# Edits to an antibody Fv against a Virgibacillus integrase

Target, integrase from Virgibacillus: MYIEKTKSKGVYYLYLRKYDGRIRYGTKKRTLYAFGRLEKARNNLIEWKNDISKLPEDLKKHGCTRDDLEKWISQTHSKPAGFQNNPLVHM

Starting Fv (heavy chain H: and light chain L:, each numbered sequentially): VH: EVQLVESGGGLIQPGGSLRLSCSASEFTVSDYYMTWVRQAPGKGLEWVSIILNTGLINYADSVKGRFSISRDDSRNTLYLQMNSLRAEDTAVYYCARLLLEPTDDTSIEGLDIWGQGTMVTVSS VL: QSALTQPPSASGSPGQSVTISCTGTRSNNLDGVYVSWYQQHPGKAPKLIISEDDNRPSGVPARFSGSKSGNRASLTVSGLQTEDEADYYCSSVDLVRILIVFGTGTKVTVL

Computed backbone of the complex, before any changes:
Amino acid sequence: MYIEKTKSKGVYYLYLRKYDGRIRYGTKKRTLYAFGRLEKARNNLIEWKNDISKLPEDLKKHGCTRDDLEKWISQTHSKPAGFQNNPLVHM
Amino acid sequence: EVQLVESGGGLIQPGGSLRLSCSASEFTVSDYYMTWVRQAPGKGLEWVSIILNTGLINYADSVKGRFSISRDDSRNTLYLQMNSLRAEDTAVYYCARLLLEPTDDTSIEGLDIWGQGTMVTVSS
Amino acid sequence: QSALTQPPSASGSPGQSVTISCTGTRSNNLDGVYVSWYQQHPGKAPKLIISEDDNRPSGVPARFSGSKSGNRASLTVSGLQTEDEADYYCSSVDLVRILIVFGTGTKVTVL
């Protein structure tokens, strides 16, 4: 479970993704949650980290923790890095 | 022009109170994270307080319980209420805009707009 | 709260290069965190000269450059000019704790 920043027409959007097995030409990504525009997403993550009772049900069902929120907040304020944003899932 | 202008500084005795104002031109204060930063004479920059566009607030430990940041959206103005002032609060106080999400390829994240500062002197 | 560590001063002759370091602390580690740099002339407000470690805002001369490796950021002023004599501050934003940290500041003198 990892976040990904996607740029479209000069605007950044934030998604929660999961690798969902292999397909013919690589790995399949699944979107678990769409946060929206990066500014709004960042503000929501901060609000939920400070008041976990506001965490959306869709994120709760994926096992989102306060530690996940803190990690994701920091990632919204750092350089996009293709390898840094990839989950190290080797299980 | 995009601009911030501070006012309300002056000479005050220890234990006194003072309210600083920061008026914004050509942008809406409530759309951004806004900050107060101070600088004692001959010293470095010290972050004082921040208010997020959502209204969430934080303070430096040195001013918690004594200072209060606020904004008036109808006047497009940021405030810093300073109570129980001490000599160590003597500084030039700047308001500044924290830009985190530019909408173009020239991504700029930082305190991009500063006011000129207003001097607060706390002296007996 | 701890300030980021900078040398108190640096100097160079016109045309030379000066590099200023900015080192994170235990509570304010810079690894994986954007660093910005501010220039301040005497009696003036600070001015943002580097954002996002190495990005130069419009209107900032190309002789200013930033870099970051791990817990250490650097500002380099190449082709030093008399108007570069100023104080320089690094800074980072921590959105988890919702605070801003400044470096201790470096006075650059042009000899």
């Amino acid at each position: 479970m990892y976040i990904e920043k996607t740029k479209s027409k000069g605007v950044y959007y934030l998604y929660l993704r999961k690798y969902d097995g292999r397909i013919r030409y690589g790995t399949k990504k699944r979107t678990l949650y769409a946060f929206g525009r990066l500014e709004k997403a960042r503000n929501n993550l901060i609000e939920w980290k400070n008041d976990i009772s506001k965490l959306p049900e869709d994120l709760k069902k994926h096992g989102c923790t306060r530690d996940d929120l803190e990690k994701w907040i920091s990632q919204t304020h750092s350089k996009p890095a293709g390898f840094q944003n990839n989950p190290l899932v080797h299980m | 022009e995009v601009q911030l202008v501070e006012s309300g500084g002056g000479l005050i005795q220890p234990g006194g109170s003072l309210r600083l104002s920061c008026s914004a031109s050509e942008f809406t204060v409530s759309d951004y994270y806004m900050t107060w930063v101070r600088q004692a004479p001959g010293k470095g920059l010290e972050w004082v307080s921040i208010i997020l566009n959502t209204g969430l607030i934080n303070y430096a430990d040195s001013v918690k319980g004594r200072f209060s940041i606020s904004r008036d959206d109808s006047r497009n103005t940021l405030y810093l209420q300073m109570n129980s002032l001490r000599a160590e609060d003597t500084a030039v106080y700047y308001c500044a805009r924290l830009l985190l999400e530019p909408t173009d390829d020239t991504s700029i994240e930082g305190l991009d707009i500063w006011g000129q500062g207003t001097m607060v002197t706390v002296s007996s | 709260q701890s300030a980021l560590t900078q040398p108190p001063s640096a100097s160079g002759s016109p045309g030379q290069s000066v590099t200023i370091s900015c080192t994170g602390t235990r509570s304010n580690n810079l690894d994986g965190v954007y660093v910005s740099w501010y220039q301040q002339h005497p009696g003036k407000a600070p001015k943002l000269i580097i954002s996002e470690d190495d990005n130069r805002p419009s209107g900032v001369p190309a002789r200013f450059s930033g870099s970051k490796s791990g817990n250490r950021a650097s500002l380099t002023v190449s082709g030093l000019q008399t108007e570069d004599e100023a104080d320089y501050y690094c800074s980072s934003v921590d959105l988890v704790r919702i605070l801003i940290v400044f470096g201790t500041g470096t006075k650059v003198t042009v000899l």

All structures and binding effects described here are computed rather than measured, and may be mistaken.

1. Round 1 is H:D105->Y + L:D54->N. These aspartates, in CDR-H3 and CDR-L2, form salt bridges with the target's K7 and K79 respectively (target residues carry no prefix). The modelled interface is essentially unchanged, and the starting sequence remains the working design. Neither new residue holds a steady contact; H:P102 now meets L38, while H:L100 leaves R42. Both salt bridges seem dispensable at this stage, perhaps because charge pairs exposed to water contribute little.

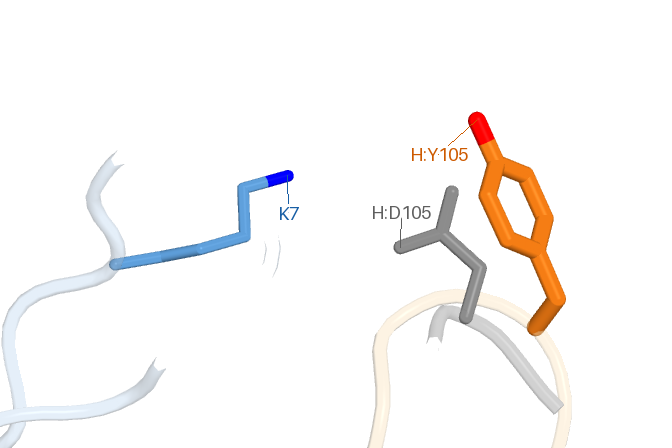
H:D105->Y beside K7, with the old side chain in gray, the new one in orange and the target in blue. Each close-up shows one of several predicted models, with close polar atoms joined by dashes; the description keeps to bonds found in a majority of the models.

2. Round 2 tests L:D53->S + L:D54->P + L:V96->M. In CDR-L2, L:D53 has no steady contact and L:D54 pairs with K79. L:V96, in CDR-L3, rests against the helical residues E70 and I73 and hydrogen-bonds through its backbone to K49. The modelled interface deteriorates, and the edits are dropped. The complex cannot be placed reliably, so there are no new contacts to interpret. Proline could distort CDR-L2, or methionine could be too long for the valine's site, but the effects are not separable.

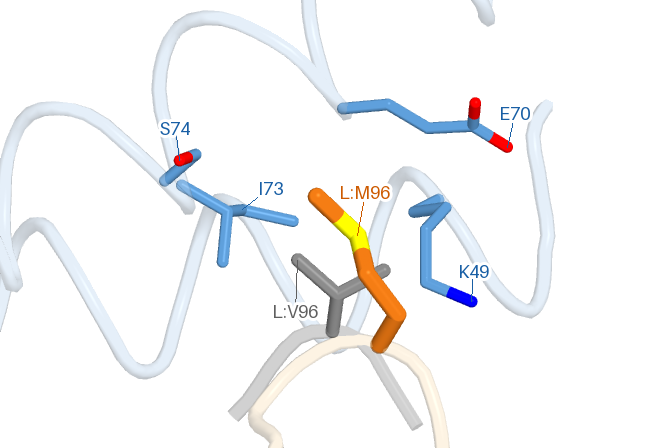
L:V96->M with K49, E70, I73 and S74.

3. Round 3 introduces H:N53->T + H:P102->G. H:N53, in CDR-H2, hydrogen-bonds to E39 and N43 on a target helix, whereas H:P102, in CDR-H3, has no steady partner. The modelled interface improves, and this becomes the working design. H:T53 keeps only the bond to N43, and H:G102 grazes Y12, L38 and E39. The neighbouring H:E101 gains a salt bridge with K5 and a backbone hydrogen bond to R42, while L:Y34 loses a bond to the K79 backbone. Glycine may free CDR-H3 to settle against the helix, although the threonine could also contribute.

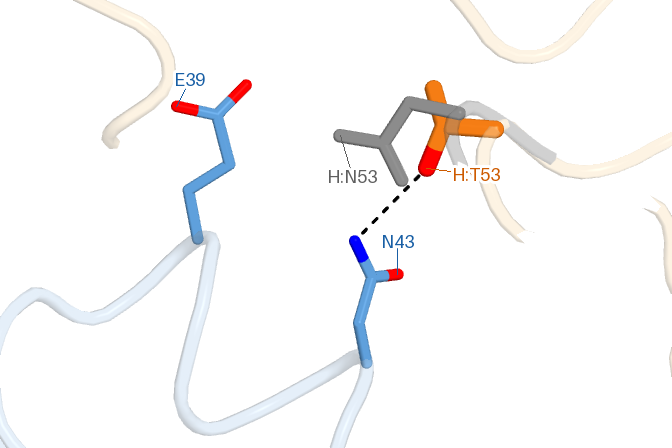
H:N53->T with E39 and N43.

4. Round 4 makes H:E101->I + L:N29->S. H:E101 carries the contacts with K5 and R42 just described, and L:N29, in CDR-L1, has no steady contact. Again the modelled interface improves, and both edits are kept. H:I101 gives up the salt bridge but retains the R42 bond, which needs only the backbone. L:S29 still has no partner. Isoleucine may avoid the cost of removing water from a carboxylate near the target surface, though an indirect effect of the serine is also possible.

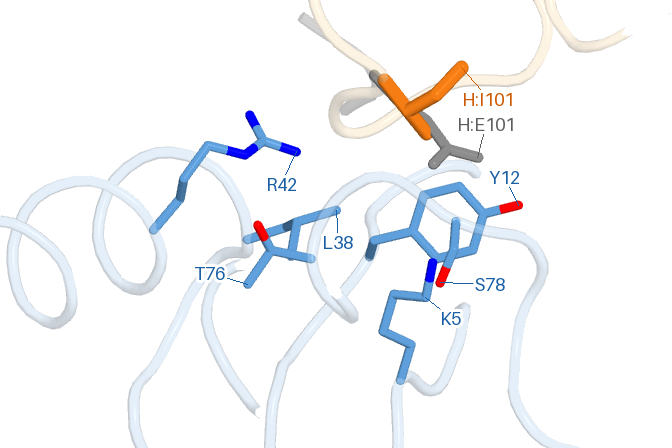
H:E101->I with K5, Y12, L38, R42, T76 and S78.

5. Round 5 combines the reversion L:S29->N with a CDR-L2 edit, as L:S29->N + L:E52->V. Neither existing residue touches the target steadily. The modelled interface deteriorates sharply, so the round 4 design stands. The replacements make no steady contact either, and the only addition is H:Y33 lying against N43. The contacts do not explain the loss.

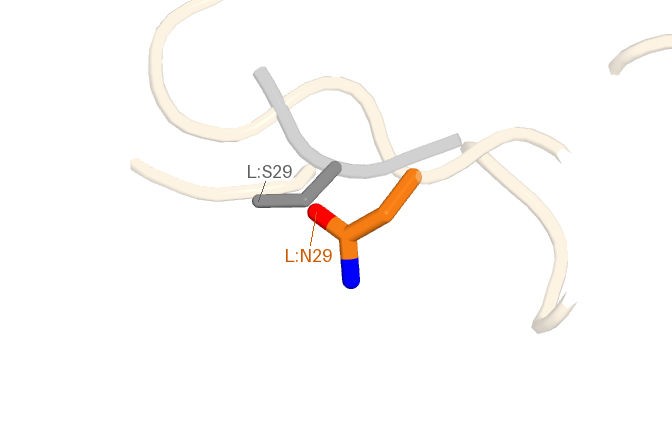
L:S29->N, with no target residue near enough to be drawn.

6. Round 6 is L:Y34->L + L:E52->V. L:Y34, in CDR-L1, lies along the target loop formed by H77, S78 and K79, and in the working design it hydrogen-bonds to the K79 backbone. L:E52 has no steady contact. A large deterioration of the modelled interface follows, and the pair is set aside. No dependable binding arrangement emerges. Leucine has neither the broad ring nor the hydroxyl of tyrosine, which may matter in this background, but the valine could equally be responsible.

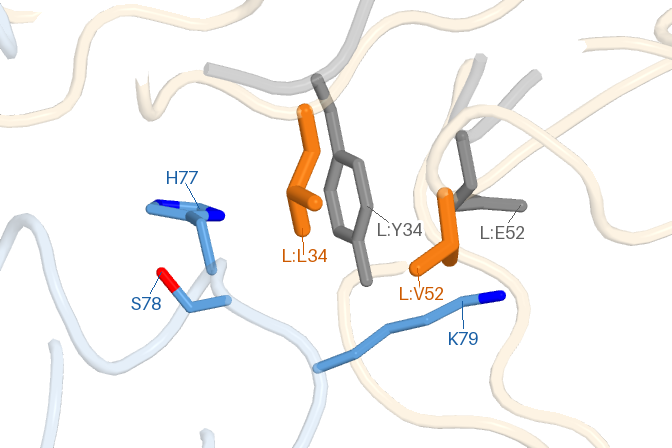
L:Y34->L + L:E52->V with H77, S78 and K79.

7. Round 7 repeats that pair with a CDR-H3 edit added: H:I108->N + L:Y34->L + L:E52->V. H:I108 has no steady target contact, and the light-chain residues start as in round 6. This time the modelled interface improves, and all three edits enter the working design. L:L34 covers H77, S78 and K79 without the hydrogen bond, and L:V52 brushes K79. H:I101 reaches H77, and L:D54 forms its salt bridge with K79 again. Only H:I108->N distinguishes this round from the previous one, so it accounts for the difference between them. Since H:N108 has no steady contact, it probably acts indirectly, perhaps through the shape of CDR-H3 or its fit against the light chain.

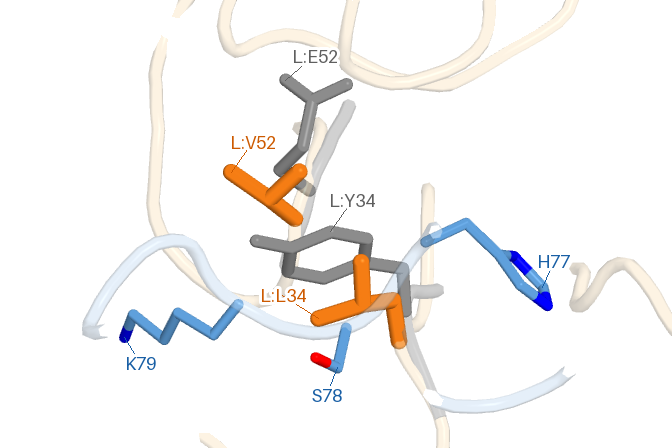
L:Y34->L + L:E52->V, here in the presence of H:I108->N, with H77, S78 and K79.

8. Round 8 tests H:E109->P + L:N55->E. H:E109, in CDR-H3, lies against H77 and hydrogen-bonds to it, while L:N55, in CDR-L2, has no steady partner. The modelled interface improves, and the pair is carried forward. H:P109 only skims H77, and L:E55 only skims K79. The gains lie elsewhere: H:L100 now rests on H77, which L:L95 leaves, and backbone hydrogen bonds form from H:I101 to H77 and from L:V52 to K79. Proline may hold CDR-H3 in a suitable shape, and glutamate may add attraction to the lysine, but neither is tested alone.

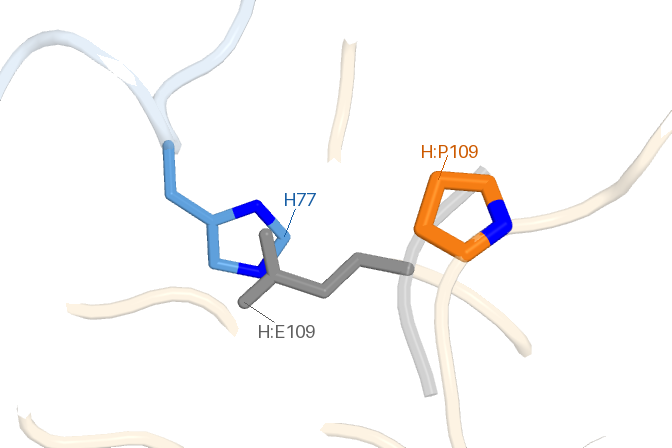
H:E109->P with H77.

9. Round 9 makes H:L100->Q + L:D54->Y. H:L100, in CDR-H3, sits against both R42 and H77, linking the target's helix and loop, and L:D54 pairs with K79. The modelled interface deteriorates markedly, and neither edit is kept. H:Q100 makes only slight contact with the leucine's partners, and L:Y54 trades the salt bridge for a hydrogen bond to the H77 backbone. H:I101 loses its bond to H77, and L:L34 leaves S78 and K79. New contacts from L:L95 to I46 and H77, and from L:I98 to I46, do not compensate. Polar glutamine probably fills the leucine's site poorly, and the bulky tyrosine may shift the target loop.

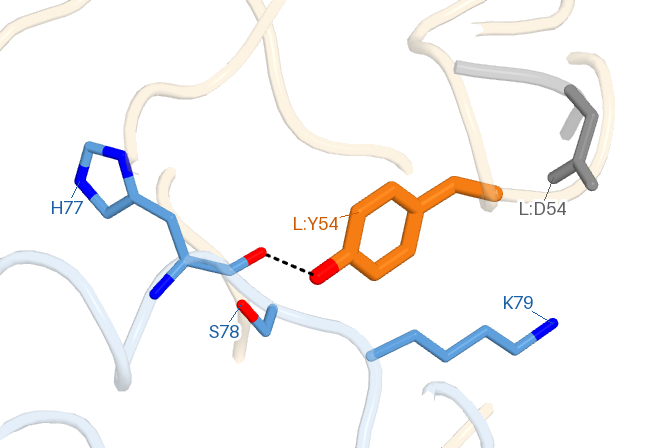
L:D54->Y with H77, S78 and K79, the previous binder being superposed on the new pose.

10. Round 10 is L:E55->R + L:L95->I. L:E55 lightly touches K79, and L:L95, in CDR-L3, lies against R42. The modelled interface holds about level, leaving the round 8 design in place. L:R55 extends to F83, N85 and P87 near the end of the target chain and hydrogen-bonds to the backbone of Q84 and N85. L:I95 contacts I46 and I73 instead of R42. In addition, H:I101 meets F83, L:D54 bonds to N85, and H:D105 pairs with K7. The terminal segment may be flexible, so that holding it still costs about as much as the added contacts return.

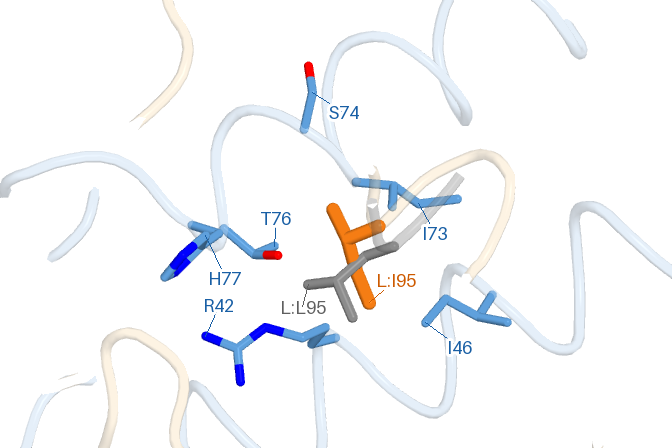
L:L95->I with R42, I46, I73, S74, T76 and H77.

11. Round 11 restores two starting residues, L:L34->Y + L:V52->E. L:L34 spans H77, S78 and K79, and L:V52 both lies against K79 and bonds to it through the backbone. The modelled interface deteriorates, so the leucine and valine stay. L:Y34 covers the same residues, but L:E52 has no steady contact and the L:D54 salt bridge disappears. H:I101 gains Y12 and L38, and H:T103 gains E39. The weakened hold on K79 is a likely cause: in this background, a small nonpolar side chain seems to suit the lysine's hydrocarbon stem better than an opposite charge does.

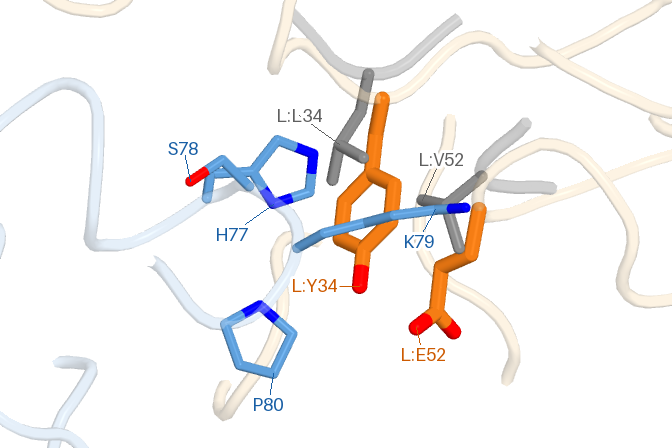
L:L34->Y + L:V52->E with H77, S78, K79 and P80.

12. Round 12 tests H:L100->M + L:L95->F. Both leucines contact R42, and H:L100 also contacts H77. There is a steep deterioration in the modelled interface, and the edits are discarded. H:M100 keeps R42 but loses H77, while L:F95 moves from R42 to I46 and H77. Taken with round 9, this suggests that position H:100 needs leucine's branched shape to reach both partners, and that being nonpolar is not enough. Crowding by the phenylalanine ring is another possible cause.

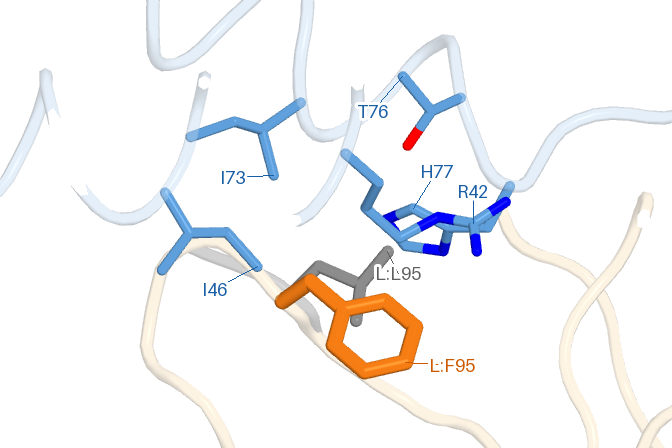
L:L95->F with R42, I46, I73, T76 and H77.

13. Round 13 introduces H:T103->V + L:E55->R. H:T103, in CDR-H3, is in marginal contact with E39, as L:E55 is with K79. No appreciable change appears in the modelled interface, and the working design is retained. H:V103 is as peripheral as the threonine. L:R55 reproduces its round 10 contacts with F83, Q84, N85 and P87, and the accompanying contacts of H:I101, L:D54 and H:D105 recur. The arginine, common to both rounds, probably recruits this segment, but with no predicted benefit in either.

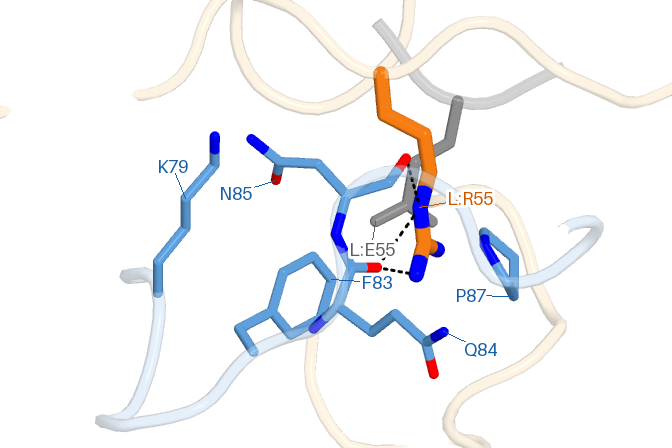
L:E55->R with K79, F83, Q84, N85 and P87.

14. Round 14 makes H:L56->G + L:D53->S. H:L56, in CDR-H2, grazes I46 and N50, and L:D53 grazes K79. The modelled interface deteriorates, and both edits are left out. Neither smaller residue holds a steady contact. L:L34 loses S78 and L:V52 loses its bond to K79, although L:L95 gains H77 and L:I98 gains I46. Even light contacts may help to seat the binder, with the leucine shielding the helix or the aspartate adding negative charge near K79.

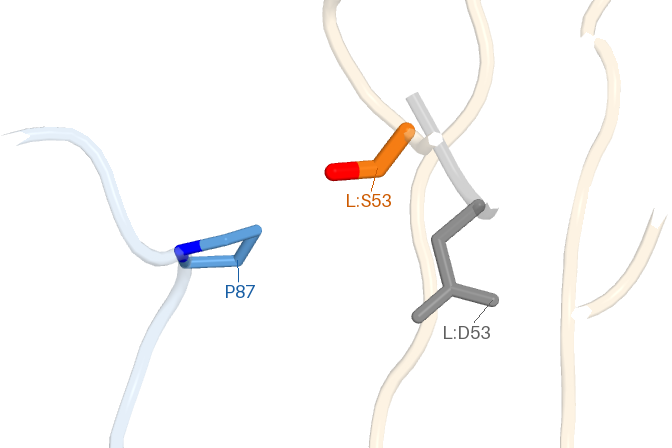
L:D53->S with P87, the previous binder being superposed on the new pose.

15. Round 15 is L:L34->Y + L:D54->M. L:L34 lies along H77, S78 and K79, and L:D54 forms the salt bridge with K79. The outcome is a deterioration of the modelled interface, and the edits are not adopted. L:Y34 reaches only H77 and S78, L:M54 has no steady partner, and the L:V52 bond to K79 is lost. As in round 11, restoring tyrosine coincides with a looser hold on K79, although each time a second edit could be responsible.

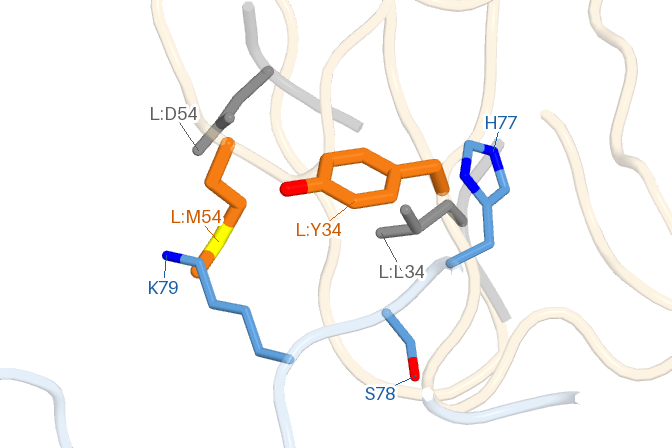
L:L34->Y + L:D54->M with H77, S78 and K79.

The best design overall is that of round 8, whose modelled interface is confidently placed and greatly improved over the start. It carries H:N53->T + H:E101->I + H:P102->G + H:I108->N + H:E109->P + L:N29->S + L:Y34->L + L:E52->V + L:N55->E.

Final sequence: VH: EVQLVESGGGLIQPGGSLRLSCSASEFTVSDYYMTWVRQAPGKGLEWVSIILTTGLINYADSVKGRFSISRDDSRNTLYLQMNSLRAEDTAVYYCARLLLIGTDDTSNPGLDIWGQGTMVTVSS VL: QSALTQPPSASGSPGQSVTISCTGTRSNSLDGVLVSWYQQHPGKAPKLIISVDDERPSGVPARFSGSKSGNRASLTVSGLQTEDEADYYCSSVDLVRILIVFGTGTKVTVL

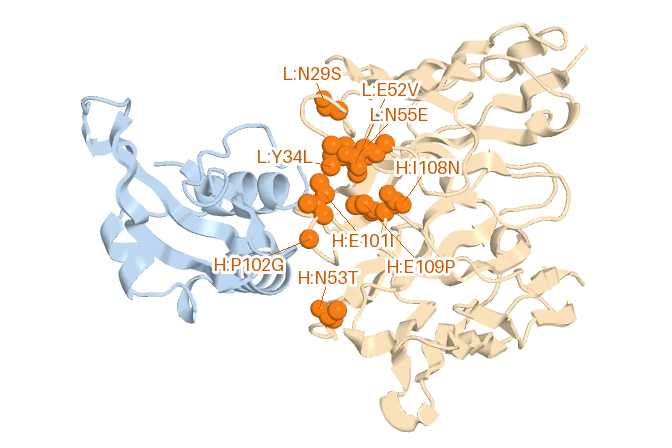
The whole final complex, with the target in pale blue, the binder in pale orange and side chains that differ from the start as orange spheres.

The predictions favor a binder that holds both the target's helices and the loop from H77 to K79. On the helices, N43 takes hydrogen bonds from the hydroxyl-bearing H:Y33 and H:T53, with H:T54 alongside. Aliphatic side chains do the rest: H:L52 on I46, L:L95 on R42, and L:V96 on E70 and I73, with a backbone bond to K49. Leucine at H:100 and isoleucine at H:101 link R42 to H77, the latter through backbone hydrogen bonds. The loop is best served by compact nonpolar residues at L:34 and L:52 and an aspartate at L:54 for K79. That light-chain arrangement is favored together with asparagine at H:108, and glycine at H:102 and proline at H:109 may also help to shape CDR-H3.

Most edits are tested in groups, so the cautions apply to combinations. The predictions disfavor those that replace H:L100, trim H:L56 and L:D53, or loosen the established contacts with K79, and they disfavor valine at L:52 while H:108 is still isoleucine. Reaching for K7 or the segment from F83 to P87 adds contacts without an expected gain in binding.